# Side-chain substitutions in a minibinder against PERMA_0324

The target is the UPF0145 protein PERMA_0324 from Persephonella marina.

Target sequence: MIITTTDFIEGKKIRDYKGVVSKEAVIGVNIIRDVFAKVRDIVGGRSAAYEKELTNARNQILEELKEEARNLGANAVIGINFSYEMYQSMLLVSVWGTAVVVE

Starting binder sequence: SNIEAAVEELEEEMEFALDVLEAAKGSPDAEFILQLVKLGYSGYVMEILKEIGFDDEELINNFYEKLAKAKDMDEFEEVVEEFLEKLAEANN

Structure prediction before any mutation:
């Protein structure tokens, strides 16, 4: 399933609009401490694996968003957007987009 | 309680955080990584301040409010450096 921040997918036409899809999650400080422990252990410090460890915390939310879109009969999600709100020991992550059928 | 040792540990953690942010420059994930670094650093501050019994709520809340508003690496560094300077000045 294709996901993009743009309102279109180059070379494809939107055949149907299936609706808005959205997911929210809260990331606690304890989860991030475990992630940073792994990041400290990576030799070389600036590899792509380093960024992968940090972004894995968000990837589950994106997979849930795709599954919601799939359940609506969509094959793509356009206009993906993220929102982050932090206070004290928590980070609220919100992701949304428009589920569509492209061909 | 040893404020001087706490400041040194928090400076080392700030340097690690800045290394992470520098490595993320230009990445499509840089904004998310900034939020994770802010969250992780704030948690480390909370742990260290608890260990040394530092409970100046006004100073702590001001730091957290400013940290939440930091929008890039430079702002993160400025907020943290200001906090650490004030913490060092609170040494009795």
């Amino acid at each position: 399933m294709i996901i993009t921040t743009t309102d279109f997918i180059e070379g494809k036409k939107i055949r149907d609009y299936k609706g808005v899809v959205s997911k929210e999650a809260v990331i606690g400080v304890n989860i991030i401490r475990d992630v940073f422990a792994k990041v400290r252990d990576i030799v070389g410090g600036r590899s792509a694996a380093y960024e992968k460890e940090l972004t894995n915390a968000r990837n589950q939310i994106l997979e849930e968003l795709k599954e919601e879109a799939r359940n609506l009969g969509a094959n793509a999600v356009i206009g993906i957007n993220f929102s982050y709100e932090m206070y004290q020991s928590m980070l609220l992550v919100s992701v949304w987009g428009t589920a569509v059928v492209v061909e | 309680s040893n404020i001087e040792a706490a400041v040194e540990e928090l400076e080392e953690e700030m340097e690690f955080a800045l290394d992470v942010l520098e490595a993320a420059k230009g990445s499509p994930d840089a904004e998310f990584i900034l939020q994770l670094v802010k969250l992780g650093y704030s948690g480390y501050v909370m742990e260290i301040l608890k260990e040394i019994g530092f409970d100046d709520e006004e100073l702590i809340n001001n730091f957290y409010e400013k940290l939440a508003k930091a929008k890039d690496m430079d702002e993160f560094e400025e907020v943290v450096e200001e906090f650490l300077e004030k913490l060092a000045e609170a040494n009795n």

All structures and binding outcomes described here are computational predictions, not measurements.

## 1. L39A

The substitution L39A is strongly favored by the calculation, and this design becomes the incumbent. In the binder's second helix, Leu39 lies against target Ile27, Val29, Ile32, Ser89 and Met90, whereas alanine meets only Met86. Elsewhere, binder Ser27 gains a hydrogen bond to target Glu51, and binder Phe32 reaches target Leu91. The smaller side chain may let the helix settle more comfortably.

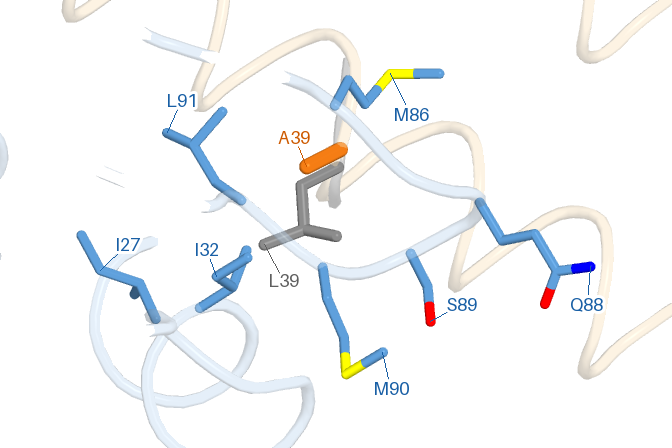
L39A near target Ile32, Met86 and Ser89, with the old side chain gray, the new one orange and target residues blue. These views use one predicted model apiece and draw its polar contacts as dashes; the text counts only contacts that most of the models share.

## 2. D29Q and A39V

Combining D29Q with A39V gives a poorer predicted binder. At loop position 29, glutamine turns the salt bridge to target Arg58 into a hydrogen bond, while Val39 touches target Ile32, Ser89, Met90 and Leu91 besides Met86. The lost charge, the restored bulk or both could be responsible.

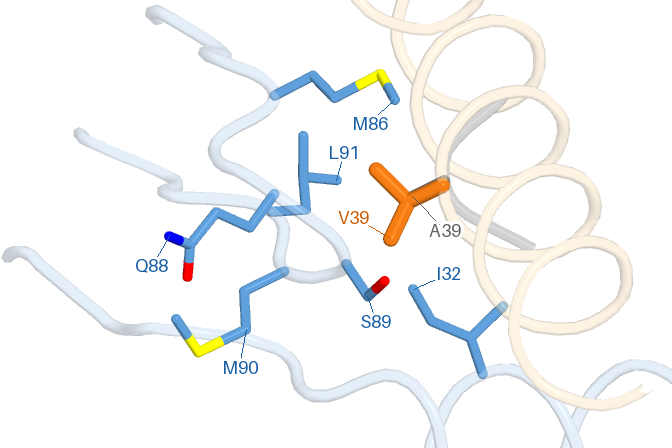
A39V among target Ile32, Met86, Ser89, Met90 and Leu91.

## 3. E13Y and S27P

Together, E13Y and S27P are predicted to be very damaging. Tyr13, in the binder's first helix, rests against target Arg40 without glutamate's salt bridge, and proline in the loop gives up the hydrogen bond to target Glu51. The two losses cannot be weighed separately here.

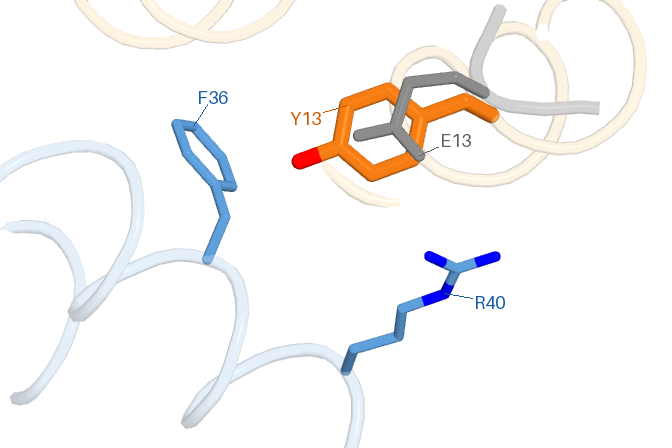
E13Y beside target Phe36 and Arg40.

## 4. V20F and S42T

The pair V20F and S42T is disfavored by the calculation. Binder Val20 only grazes the target, whereas phenylalanine lies against its Val39 and Tyr50. However, binder Thr42 lacks serine's hydrogen bond to the target's Gln88 backbone, and the bond to target Glu51 also disappears. The extra packing apparently does not compensate.

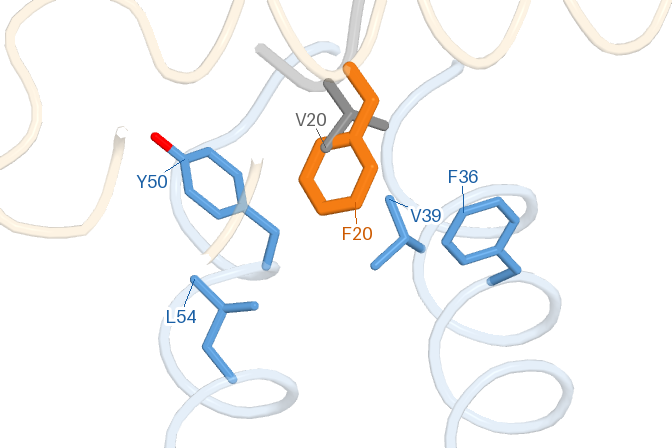
V20F near target Phe36, Val39, Tyr50 and Leu54.

## 5. A68E

A68E is predicted to be tolerated, without displacing the incumbent. Both side chains at this third-helix position merely brush target Met86, which probably explains why the added charge matters little.

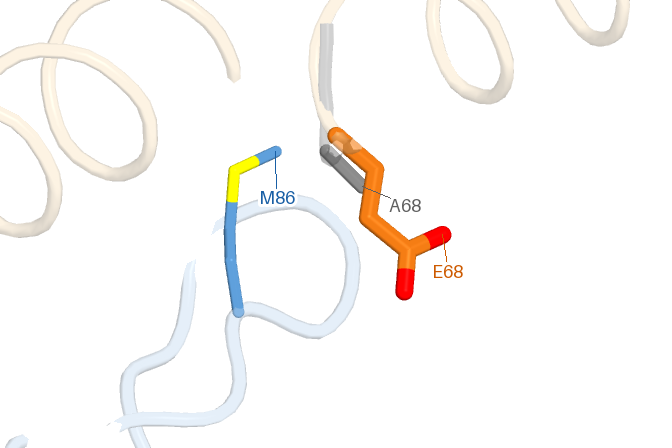
A68E beside target Met86.

## 6. F32L

F32L yields a far poorer predicted binder. From the second helix, Phe32 spans target Ile27, Thr55, Arg58, Tyr84 and Leu91. The leucine design cannot be placed reliably, so its contacts are unknown, but the result suggests that the broad aromatic ring is an anchor.

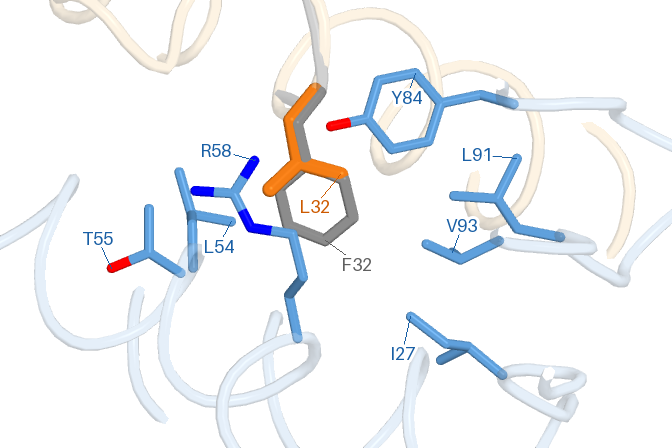
F32L laid onto the earlier design's pose, among target Ile27, Thr55, Arg58, Tyr84 and Leu91.

## 7. A17L and L67T

A17L with L67T is predicted to be advantageous, and both pass into the incumbent. Binder Ala17 has no stable contact, but leucine extends from the first helix to target Phe36. Third-helix Thr67 keeps leucine's contact with target Met86. The new hydrophobic packing is a plausible cause, although neither substitution is tested alone.

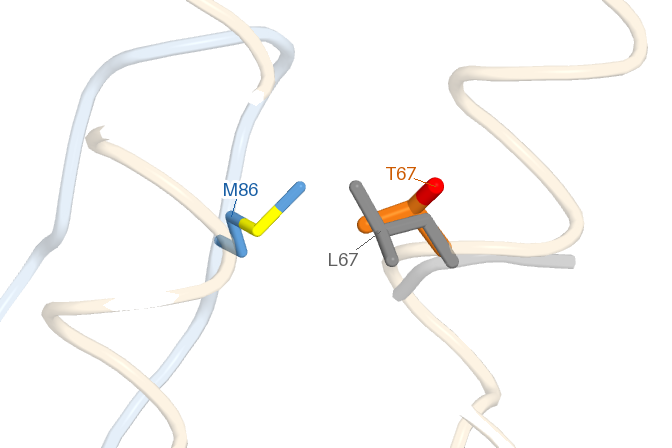
L67T beside target Met86.

## 8. L36Y

L36Y is disfavored by the calculation. Binder Leu36, in the second helix, sits among target Ile32, Phe36 and Leu54, and tyrosine adds target Ile27, Val35 and Leu91. Despite this wider reach, its bulk or its hydroxyl may suit the nonpolar pocket poorly.

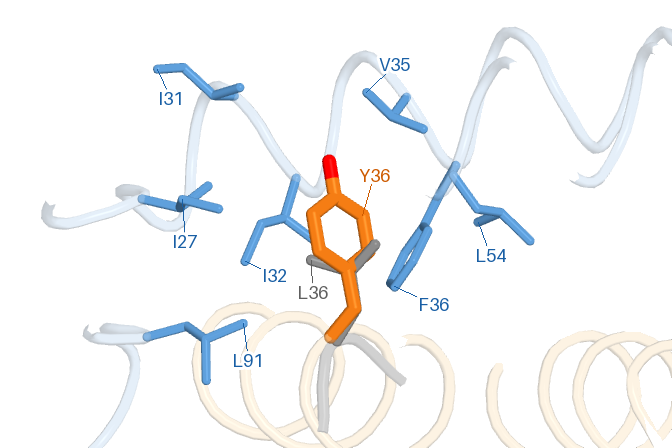
L36Y among target Ile27, Ile32, Val35, Phe36, Leu54 and Leu91.

## 9. F16D

F16D is predicted to be severely damaging. First-helix Phe16 covers target Phe36, Val39 and Arg40, while aspartate retains only Arg40, with which it forms a salt bridge. An ion pair seems a poor exchange for burying this hydrophobic surface.

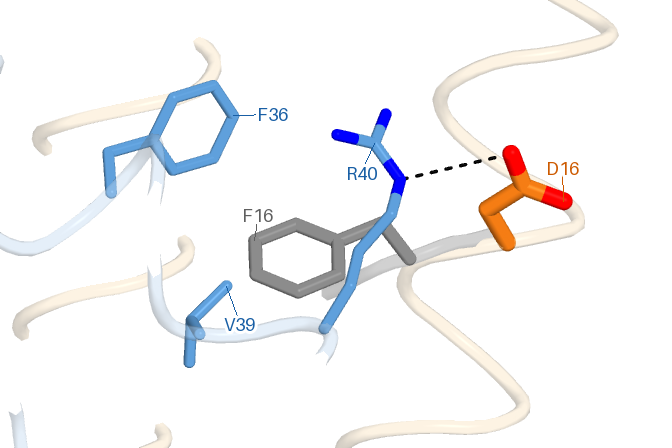
F16D near target Phe36, Val39 and Arg40.

## 10. L36H

With L36H, the design is a much poorer predicted binder than the incumbent. No dependable binding arrangement emerges to compare with leucine's packing against target Ile32, Phe36 and Leu54. Burying a polar imidazole among these residues is probably costly.

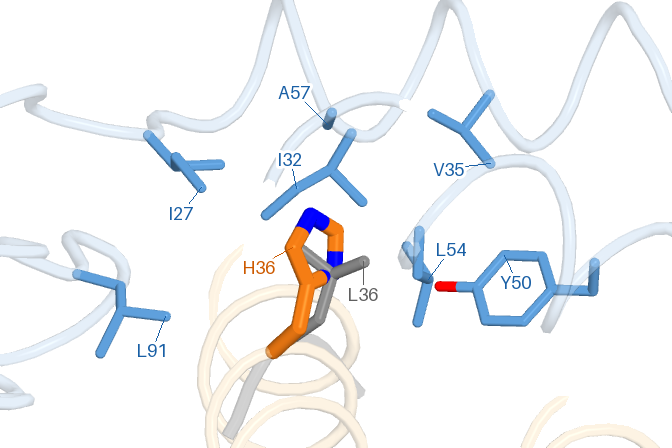
L36H near target Ile27, Ile32, Val35 and Leu54.

## 11. Y64F

Y64F leaves predicted binding essentially unchanged and is not retained. Either ring reaches target Gln88 from the third helix, so the hydroxyl appears dispensable.

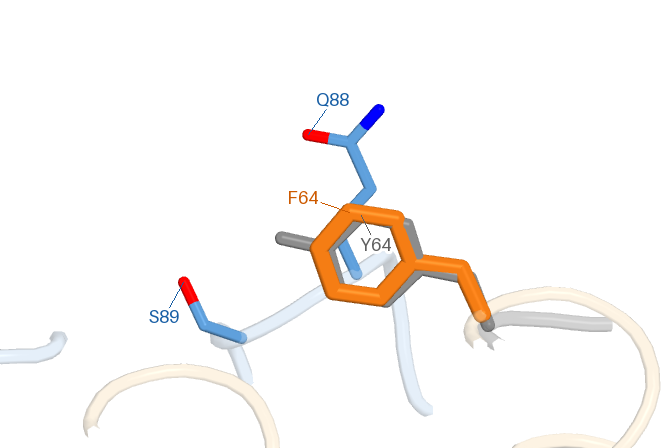
Y64F beside target Gln88 and Ser89.

## 12. L36V

L36V is predicted to be damaging. Valine still touches target Ile32 but falls short of target Phe36 and Leu54, and neighboring binder Val37 also loses target Phe36. Taken with tyrosine and histidine, this suggests a pocket suited to a nonpolar side chain of leucine's size.

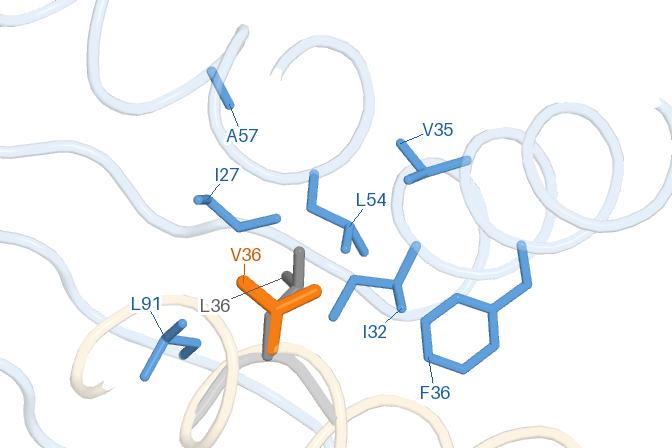
L36V among target Ile32, Phe36 and Leu54.

## 13. S27L

S27L is predicted to be tolerated, and the incumbent keeps serine. Leucine replaces the loop's hydrogen bond to target Glu51 with packing against the same residue, implying that this bond is not essential.

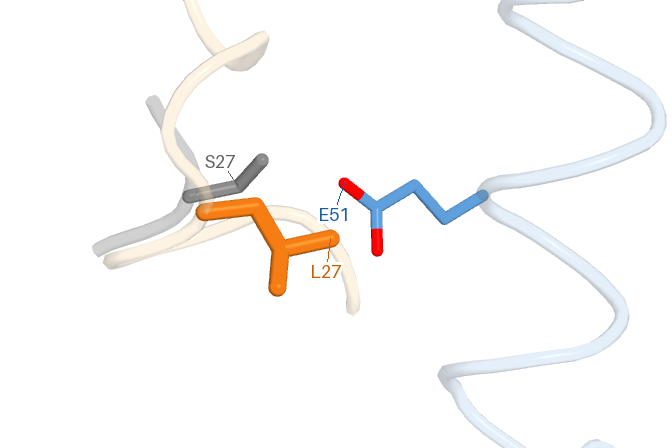
S27L beside target Glu51.

## 14. E13D

E13D produces a better predicted binder, which becomes the incumbent. The shorter acid preserves the salt bridge to target Arg40, which now also forms a hydrogen bond with binder Tyr44, and binder Val20 gains target Leu54. Aspartate may hold the arginine in a position that allows a closer fit.

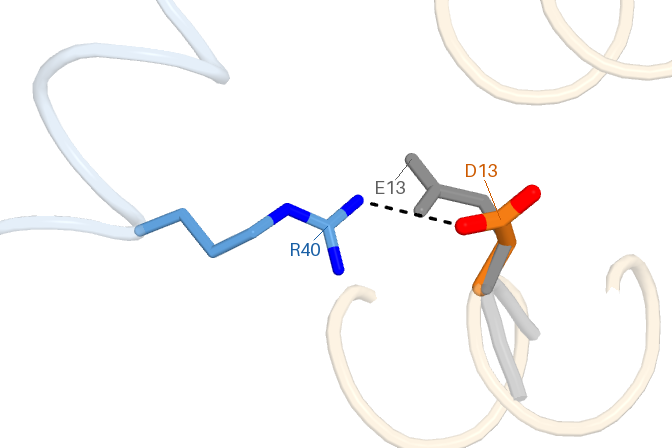
E13D beside target Arg40.

## 15. L17I

L17I is heavily disfavored by the calculation. Both isomers touch target Phe36, while binder Val20 loses target Leu54 and binder Glu47 gains a salt bridge to target Arg33. These contacts do not explain so large an effect, though isoleucine's branching near the backbone may disturb the helix's fit.

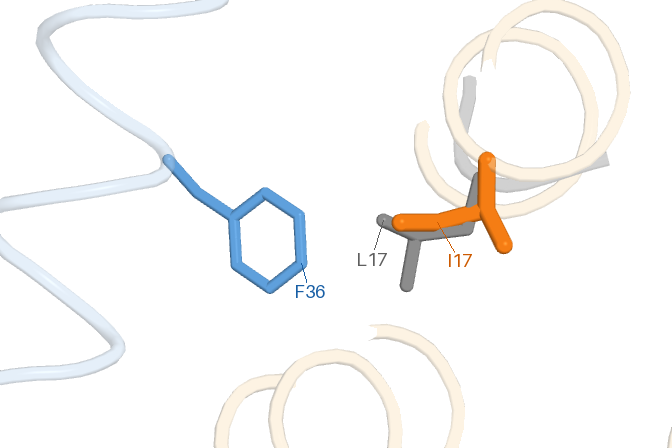
L17I beside target Phe36.

## 16. L17N

L17N is predicted to be highly damaging. Asparagine scarcely reaches target Phe36, and binder Phe16, Val20 and Tyr44 lose their respective contacts with target Phe36, Leu54 and Arg40. Leucine seems to support a hydrophobic cluster that a small amide cannot sustain.

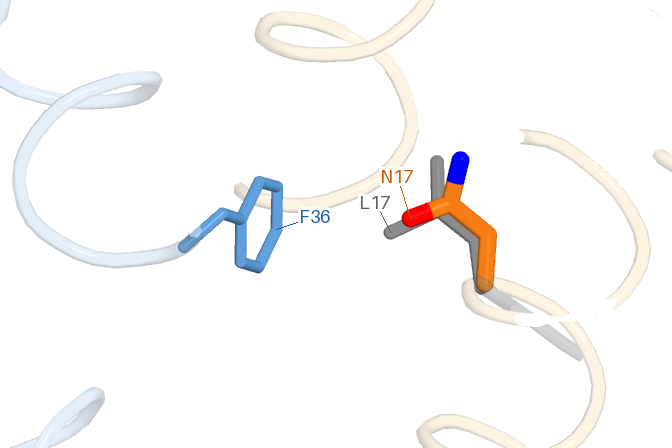
L17N beside target Phe36.

## 17. E22K

E22K is neutral in the calculation and is not carried forward. First-helix Glu22 makes only marginal contact with target Arg46, and lysine has no lasting partner, consistent with a peripheral position that accepts either charge.

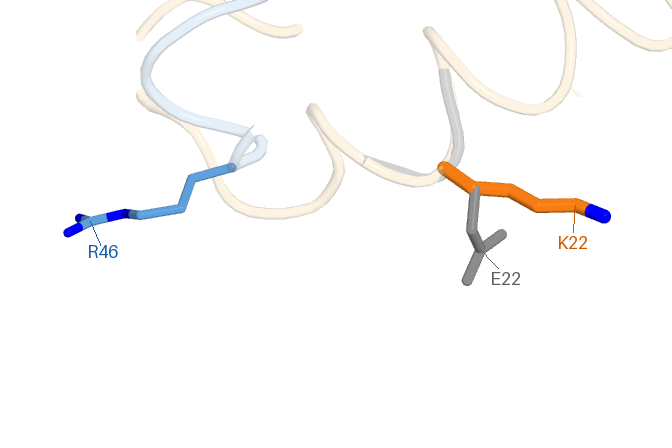
E22K near target Arg46.

## The final design and the target's preferences

The best design is that of section 14, which carries E13D, A17L, L39A and L67T. It is a far better predicted binder than the starting sequence, and its interface is modelled with confidence.

Final binder sequence: SNIEAAVEELEEDMEFLLDVLEAAKGSPDAEFILQLVKAGYSGYVMEILKEIGFDDEELINNFYEKTAKAKDMDEFEEVVEEFLEKLAEANN

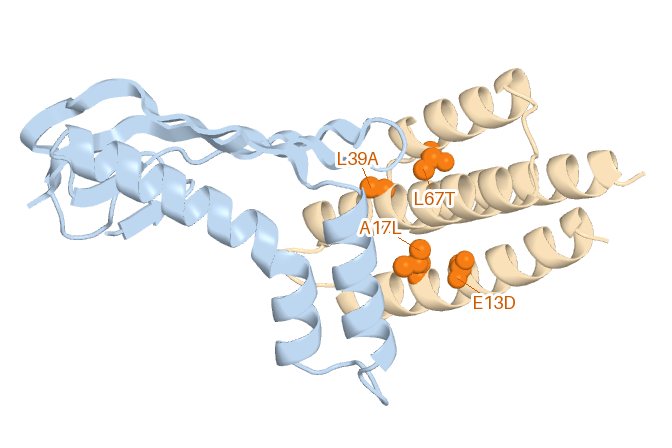
The final complex, with the target pale blue, the binder pale orange and the side chains that differ from the start as orange spheres.

The predictions favor a hydrophobic interface of closely matched shapes. Binder Phe16 and Leu17 cover target Phe36, binder Leu36 fits among target Ile32, Phe36 and Leu54, and binder Phe32 spreads its ring between target Ile27, Arg58 and Tyr84. Binder position 39 fares best with a small alanine. Around this core, the favored design pairs binder Asp13 and Tyr44 with target Arg40, and binder Asp29 with target Arg58, although the separate contributions of Tyr44 and Asp29 are untested.

The calculations argue against polar residues at binder positions 16, 17 and 36, β-branched replacements for Leu17 or Leu36, loss of the ring at 32, and bulk at 39. Positions 22, 27, 64 and 68 tolerate the substitutions tried. Additional contacts alone do not ensure better predicted binding: against this target, side-chain size and shape appear to matter more.